Mutations in a minibinder against a phage tail protein

The target is a phage tail protein from Bacteroidota, possibly a single domain of it: MHLRKTYRIELNGVKIGTTDFEFADTPMGVIHGKINFENLESPYELFKSHCKKHNVVINQDNKEFKFIDTQVIPELKVYLENGTELNGWGGAITGMEKDDFEIQFGGITSELMQKEFKHHYDKYYGTE

The starting binder is: GIKRRISFLQLFAYGKPPALIQVPESEVERLAAEYIARGLWVRLIEIIVDEEDRARRDIRSMNQ

Predicted starting complex, target first:
């Protein structure tokens, strides 16, 4: 049984939701998880509008399904429960509709993976 | 059943932001294997549309 932690997600200094970072591509230093939004009518429009305004590359934008996949969004910040900002190359967004969104956060060092995301590290390297 | 399938490969290289490319469904396994052989980590992202025009997103890692 792994200790569950919840991470705060902010865009432009405003809380938009949380994630548990349930998944990892551990050797690449990437963690990812579902975004649990707070009172957000259209995450698709939020991220699309933000990326266009801030010149963030959008890898895919499918209006029919409201599917969006972005490059790293510098203004997207993640915080640990103690208020410390999670360090890395940053977070990117992929998702569709209202609540099928994922944050992908990369640049997680081996040391940080072992310290903060030990369950992901142990699962991958066989130290179960 | 499935009416439409739109397939993308998400490509991870150490120290670089991820890339996303749309690929034909019939090329998914071949291209994923090719990218993996070049040292990339690959996720498959698909938009699946059923006969009632309801769409969902499926994701799986291609590195096994």
């Amino acid at each position: 049984m792994h200790l569950r932690k919840t991470y705060r997600i902010e865009l432009n200094g405003v809380k938009i939701g949380t994630t548990d970072f349930e998944f990892a591509d551990t050797p690449m230093g990437v963690i990812h998880g579902k975004i649990n939004f707070e009172n957000l009518e259209s995450p698709y429009e939020l991220f699309k509008s933000h990326c266009k305004k801030h010149n963030v590359v959008i890898n895919q934008d499918n209006k029919e399904f409201k599917f969006i996949d972005t490059q790293v969004i510098p203004e997207l910040k993640v915080y640990l429960e103690n208020g410390t900002e999670l360090n890395g190359w940053g977070g990117a967004i992929t998702g569709m509709e209202k609540d099928d969104f994922e944050i992908q956060f990369g640049g997680i060092t081996s040391e940080l993976m072992q310290k903060e995301f030990k369950h992901h590290y142990d699962k991958y390297y066989g130290t179960e | 059943g499935i009416k439409r399938r739109i397939s993308f490969l998400q490509l991870f290289a150490y120290g670089k932001p991820p890339a996303l490319i749309q690929v034909p469904e019939s090329e998914v396994e071949r291209l994923a294997a090719e990218y993996i052989a070049r040292g990339l980590w690959v996720r498959l992202i698909e938009i699946i549309v059923d006969e009632e025009d309801r769409a969902r997103r499926d994701i799986r890692s291609m590195n096994q």

All structures and binding effects here come from computer modelling, not from measurement.

Does F12W+V42P favour or disfavour binding, taking the starting binder as the reference? It is predicted to disfavour binding strongly. In the reference, F12 on the binder's first strand rests against target V30, while V42 on the third strand has no lasting contact with the target. The variant cannot be placed reliably, so its contacts are unknown. Tryptophan may be too bulky, or proline, which lacks a backbone NH, may disrupt the sheet.

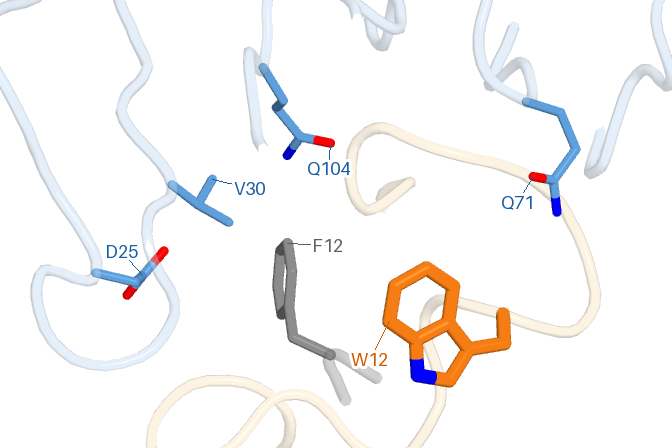
F12W, overlaid on the reference pose near target D25, V30, Q71 and Q104, with the old side chain gray, the new one orange and target residues blue. Only one of the repeated predictions is pictured each time, with dashes for its possible hydrogen bonds; the text follows the consensus of the predictions, so the two can differ.

Would I6R+I45N bind better or worse than the reference? Worse; predicted binding drops. Binder I6 and I45, on the first and third strands, lie against target F65 and F67 respectively. The variant's placement is uncertain, but a charged arginine and a polar asparagine are plausibly poorer partners than isoleucine for two aromatic rings.

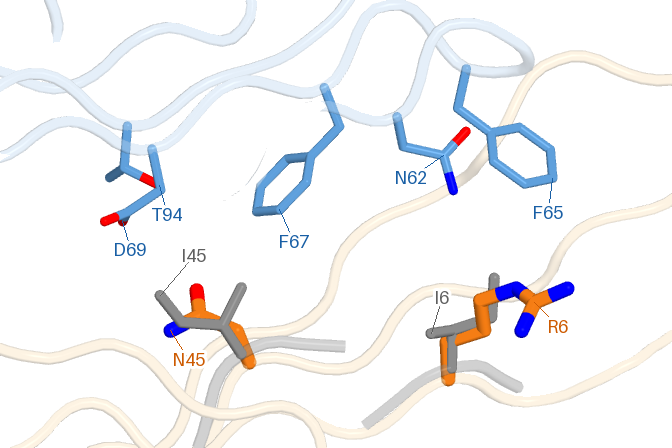
I6R+I45N, overlaid on the reference pose near target N62, F65, F67, D69 and T94.

Is L40M+R57L likely to gain or lose affinity? It is predicted to gain a great deal, and becomes the reference. On the binder's fourth strand, R57 lies along target F67, T94, G95 and M96 and forms a salt bridge and a hydrogen bond with D100. L57 gives up those bonds and T94 but still touches the rest, and binder R43 gains a hydrogen bond to target H32. This largely nonpolar site may prefer leucine to a partly buried charge. Binder loop residue 40 makes no consistent contact in either form, though its share is not tested separately.

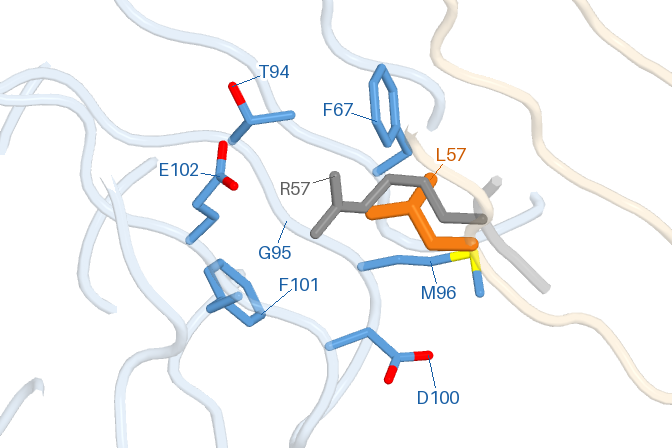
R57L among target F67, T94, G95, M96, D100, F101 and E102.

Which way does affinity move with L20Q+A55V? Downward, in the prediction. L20, on the binder's second strand, touches target Q60, F67 and D69, whereas Q20 keeps only D69. Binder residue 55 meets target F65 and M96 as either alanine or valine, and the bond from binder R43 to target H32 disappears. Reduced contact at position 20 is a possible cause, although the valine may also contribute.

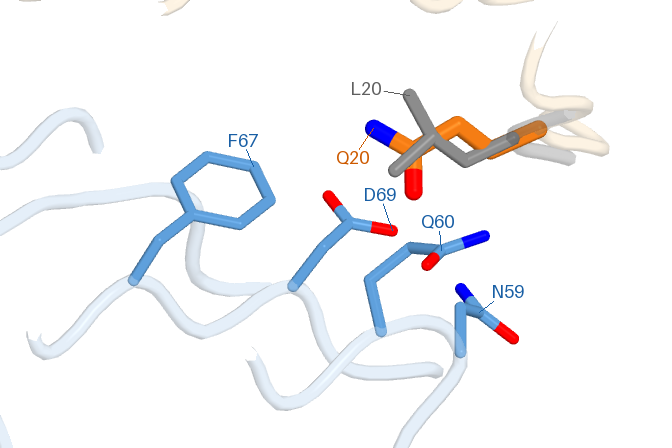
L20Q beside target N59, Q60, F67 and D69.

Does Y14S+I47M help or hinder binding? It hinders predicted binding greatly. Binder loop residue 14 only grazes the target before and after. On the third strand, M47 retains the contacts of I47 with target F65, F67 and M96 and adds N62, but binder I6 loses target F65 and binder R43 loses its bond to target H32. The longer methionine may unsettle its neighbours, yet the contacts do not clearly explain so large a drop.

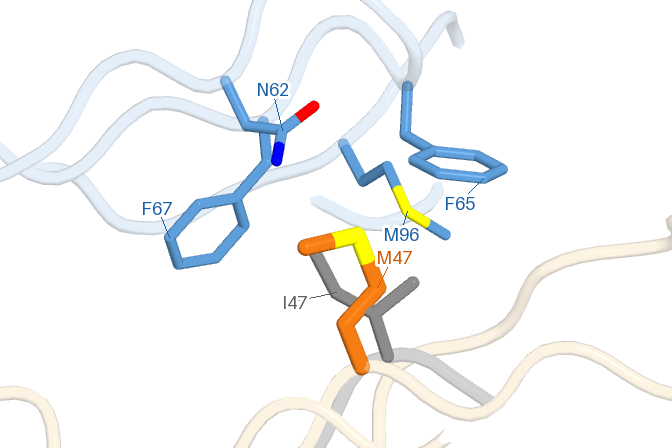
I47M beside target N62, F65, F67 and M96.

If I order I47R+L57K, should I expect better or worse binding than the reference? Much worse; predicted binding falls sharply. Binder I47 and L57 both touch target F67 and M96, with I47 also reaching F65. No dependable arrangement emerges for the variant. Two positive charges on this hydrophobic patch would probably be costly to shield from water.

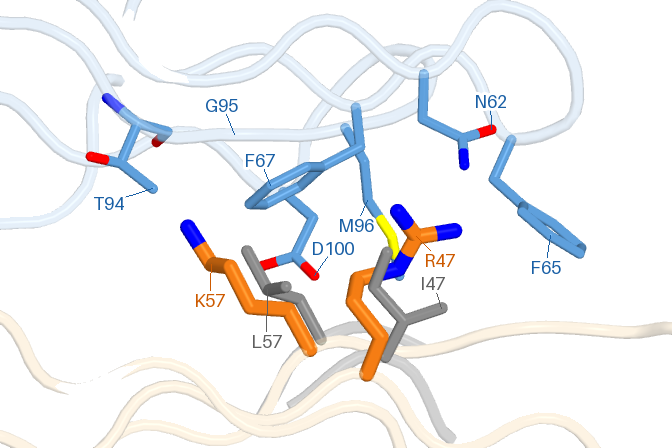
I47R+L57K with target N62, F65, F67, T94, G95, M96 and D100.

Is P18Q likely to gain or lose affinity? It is expected to gain, and becomes the reference. P18, on the binder's second strand, leans on target W89, while Q18 makes a backbone hydrogen bond to target Q71. Binder K16 takes over the W89 contact, and binder Q10 gains a hydrogen bond to target D69, though binder F12 leaves target V30. Removing the proline ring may let the backbone settle more comfortably against the target's loop.

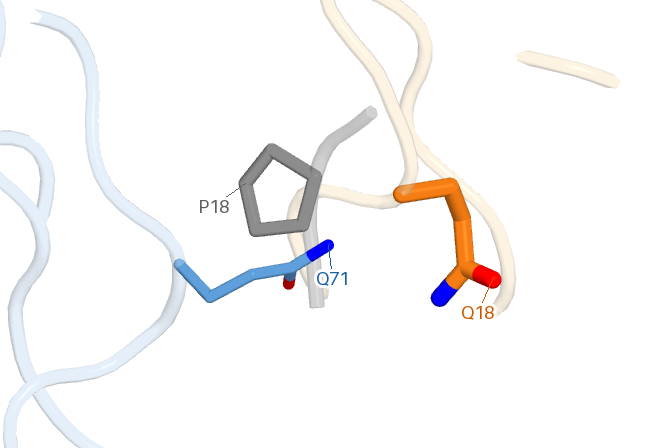
P18Q beside target Q71, with the earlier binder overlaid on the variant's pose.

In which direction does Q18E+L20K move affinity? Steeply downward, by prediction. Binder E18 loses the backbone bond to target Q71. Binder K20 forms a salt bridge with target D69 but leaves Q60 and F67, and hydrogen bonds from binder Q10, R43 and S61 to target D69, H32 and D25, respectively, vanish. One new charge pair apparently cannot make up for these losses.

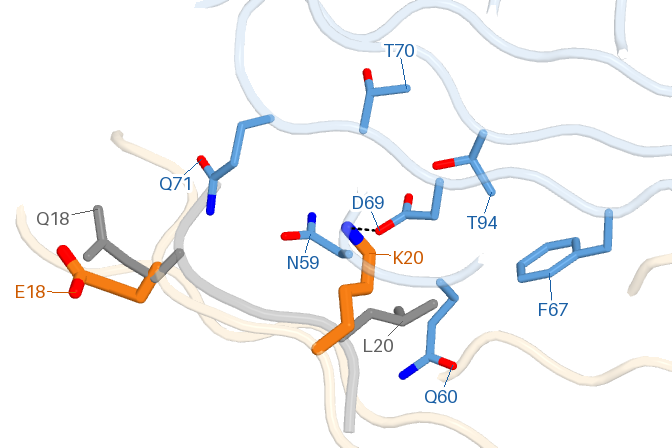
Q18E+L20K with target N59, Q60, F67, D69, T70, Q71 and T94.

Does L20S favour or disfavour binding? It does neither in the prediction, so the reference stays. Binder S20 gives up leucine's contact with target F67 but makes a backbone hydrogen bond to target Q60 and a hydrogen bond to D69. Along with shifts elsewhere, the trade seems to balance, suggesting that this position does not require a large hydrophobic side chain.

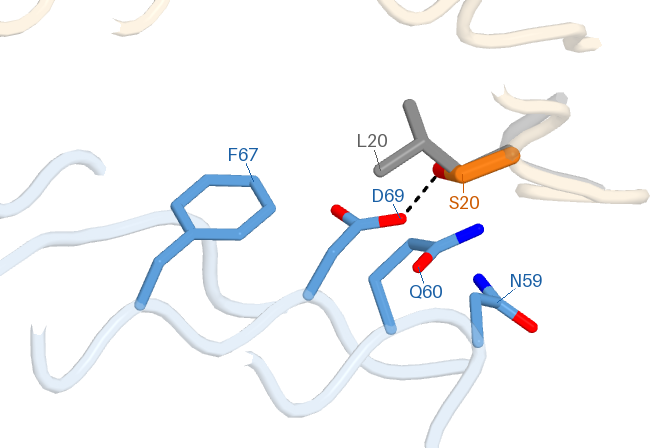
L20S beside target N59, Q60, F67 and D69.

Would L20A+A55I+R56K bind better or worse than the reference? Better; modelled binding improves, and all three mutations are carried forward. Binder A20 leaves target F67, stays against Q60 and D69 and, like serine, makes a backbone hydrogen bond to Q60. On the binder's fourth strand, I55 meets target F65 and M96 as alanine did, while residue 56 remains marginal. A small residue 20 may let the backbone approach, and isoleucine may cover the hydrophobic patch more fully, but neither effect is isolated.

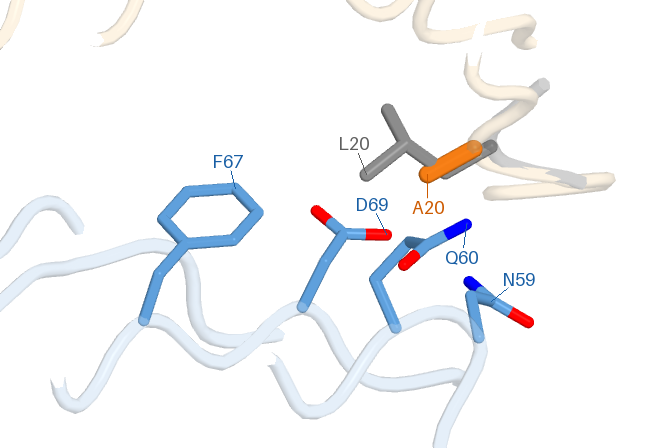
L20A beside target N59, Q60, F67 and D69.

Is Q22K likely to gain or lose affinity? Likely neither; predicted affinity holds, and the reference is unchanged. Residue 22, on the binder's second strand, only brushes target Q60 as glutamine or lysine, so the added charge probably stays in water.

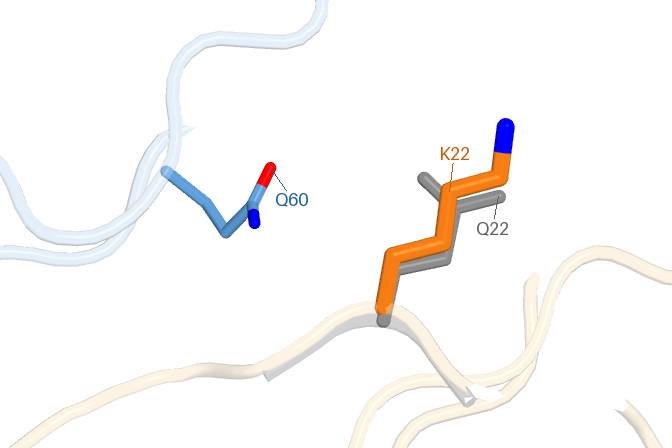
Q22K beside target Q60.

Which way does affinity move with F8R+A19M+I55V? Far downward, as computed. F8, on the binder's first strand, sits against target Q60 and F67; R8 hydrogen bonds to Q60 but loses F67. Binder residue 19 stays peripheral and V55 retains target F65 and M96, while binder A20 no longer nestles against target Q60 and D69. Losing the contact between aromatic rings is a plausible cause, though the other mutations may share the blame.

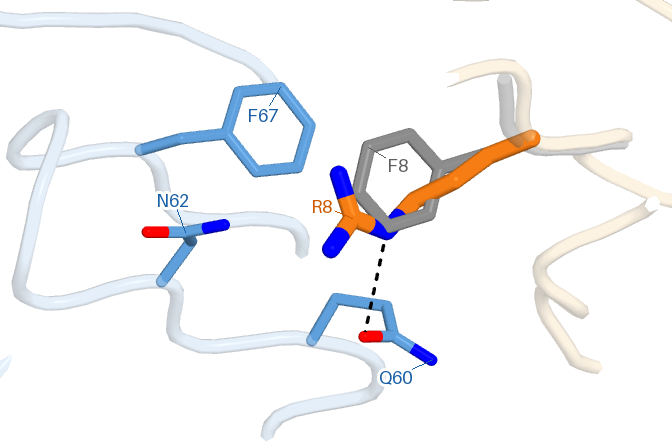
F8R beside target Q60, N62 and F67.

Does F8Q+I47T help or hinder binding? It is predicted to hinder it severely. Binder F8 and I47 both touch target F67, and between them also cover Q60, F65 and M96. The variant has no trustworthy bound arrangement to inspect. Smaller, more polar side chains presumably leave the hydrophobic patch poorly covered.

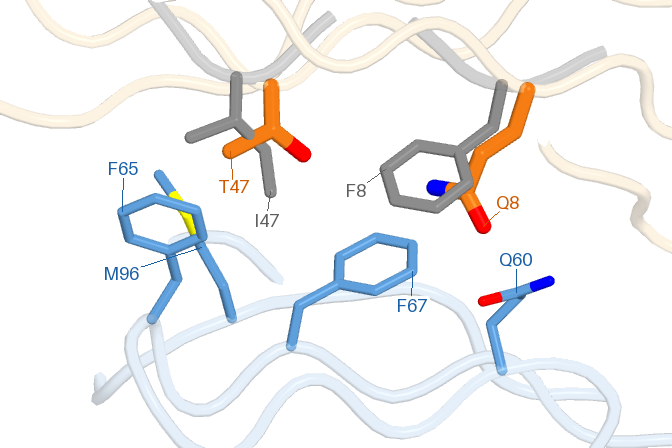
F8Q+I47T with target Q60, F65, F67 and M96.

Suppose I am considering A20L+W41Y+I55A: does it bind better or worse than the reference? Worse; predicted binding drops. Binder L20 regains target F67 but loses the backbone bond to Q60, and binder A55 offers less surface to target F65 and M96. On the binder's third strand, W41 hydrogen bonds to target D25 and lies against V30 and H32; Y41 bonds to H32 instead and touches D25 and M28, leaving V30. The smaller ring, the two reversions or all three could be responsible.

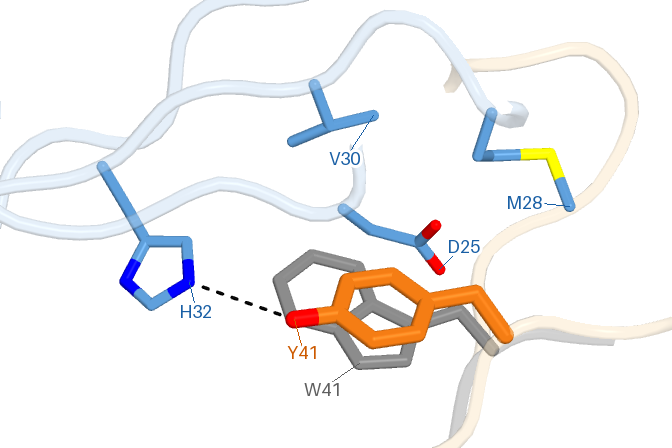
W41Y beside target D25, M28, V30 and H32.

Is F8Y+I47F likely to gain or lose affinity? It is expected to lose affinity. Binder Y8 keeps target Q60 and adds a hydrogen bond to N62 but loses F67. Binder F47 meets the same target residues as isoleucine, yet binder R4 slips off target F65 and binder W41 loses its bond to target D25. The extra bulk may disturb an already close fit.

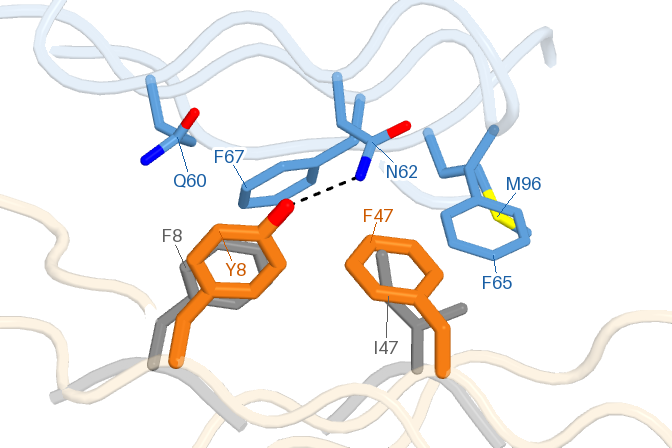
F8Y+I47F with target Q60, N62, F65, F67 and M96.

Where does affinity go with R4A+F8V+V49L? Sharply downward, in the prediction. R4, on the binder's first strand, forms a salt bridge with target E64 and lies against F65; alanine does neither. Binder V8 scarcely reaches target Q60 and F67, and on the third strand L49 only skims target F65, which V49 contacts steadily. Loosening three contacts around the same pair of rings probably adds up.

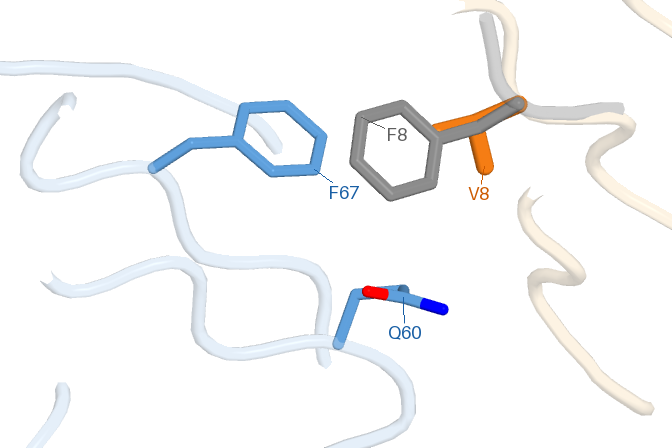
F8V beside target Q60 and F67.

The best design overall carries P18Q+L20A+L40M+A55I+R56K+R57L and is predicted to bind far better than the start, with a confidently modelled interface: GIKRRISFLQLFAYGKPQAAIQVPESEVERLAAEYIARGMWVRLIEIIVDEEDRIKLDIRSMNQ

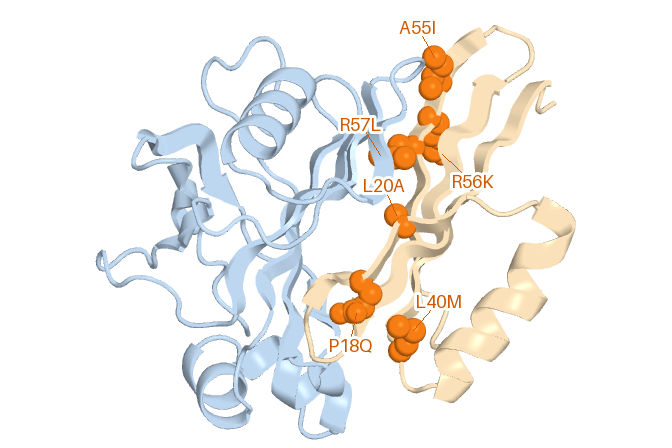
The whole final complex, with the target pale blue, the binder pale orange and side chains that differ from the start as orange spheres.

The predictions favour, above all, a fitted hydrophobic surface over target F65, F67 and M96. The binder supplies it with phenylalanine at 8, isoleucine at 6, 45, 47 and 55, valine at 49 and leucine at 57. Along the binder's second strand, they favour glutamine over proline at 18 and accommodate a small residue at 20, with backbone hydrogen bonds to target Q71 and Q60. Around these, the favoured design pairs binder R4 with target E64, binder Q10 with target D69 and T94, binder W41 with target D25, and binder R43 with target H32 and E102.

The predictions argue against charged or polar side chains facing the hydrophobic patch, even where they offer a salt bridge or hydrogen bond. Variants that resize binder F8 or I47, put glutamine or lysine at 20, or combine tryptophan at 12 with proline at 42 also fare poorly. Most of these mutations are tested in combination, so the overall pattern is firmer than the verdict on any one of them.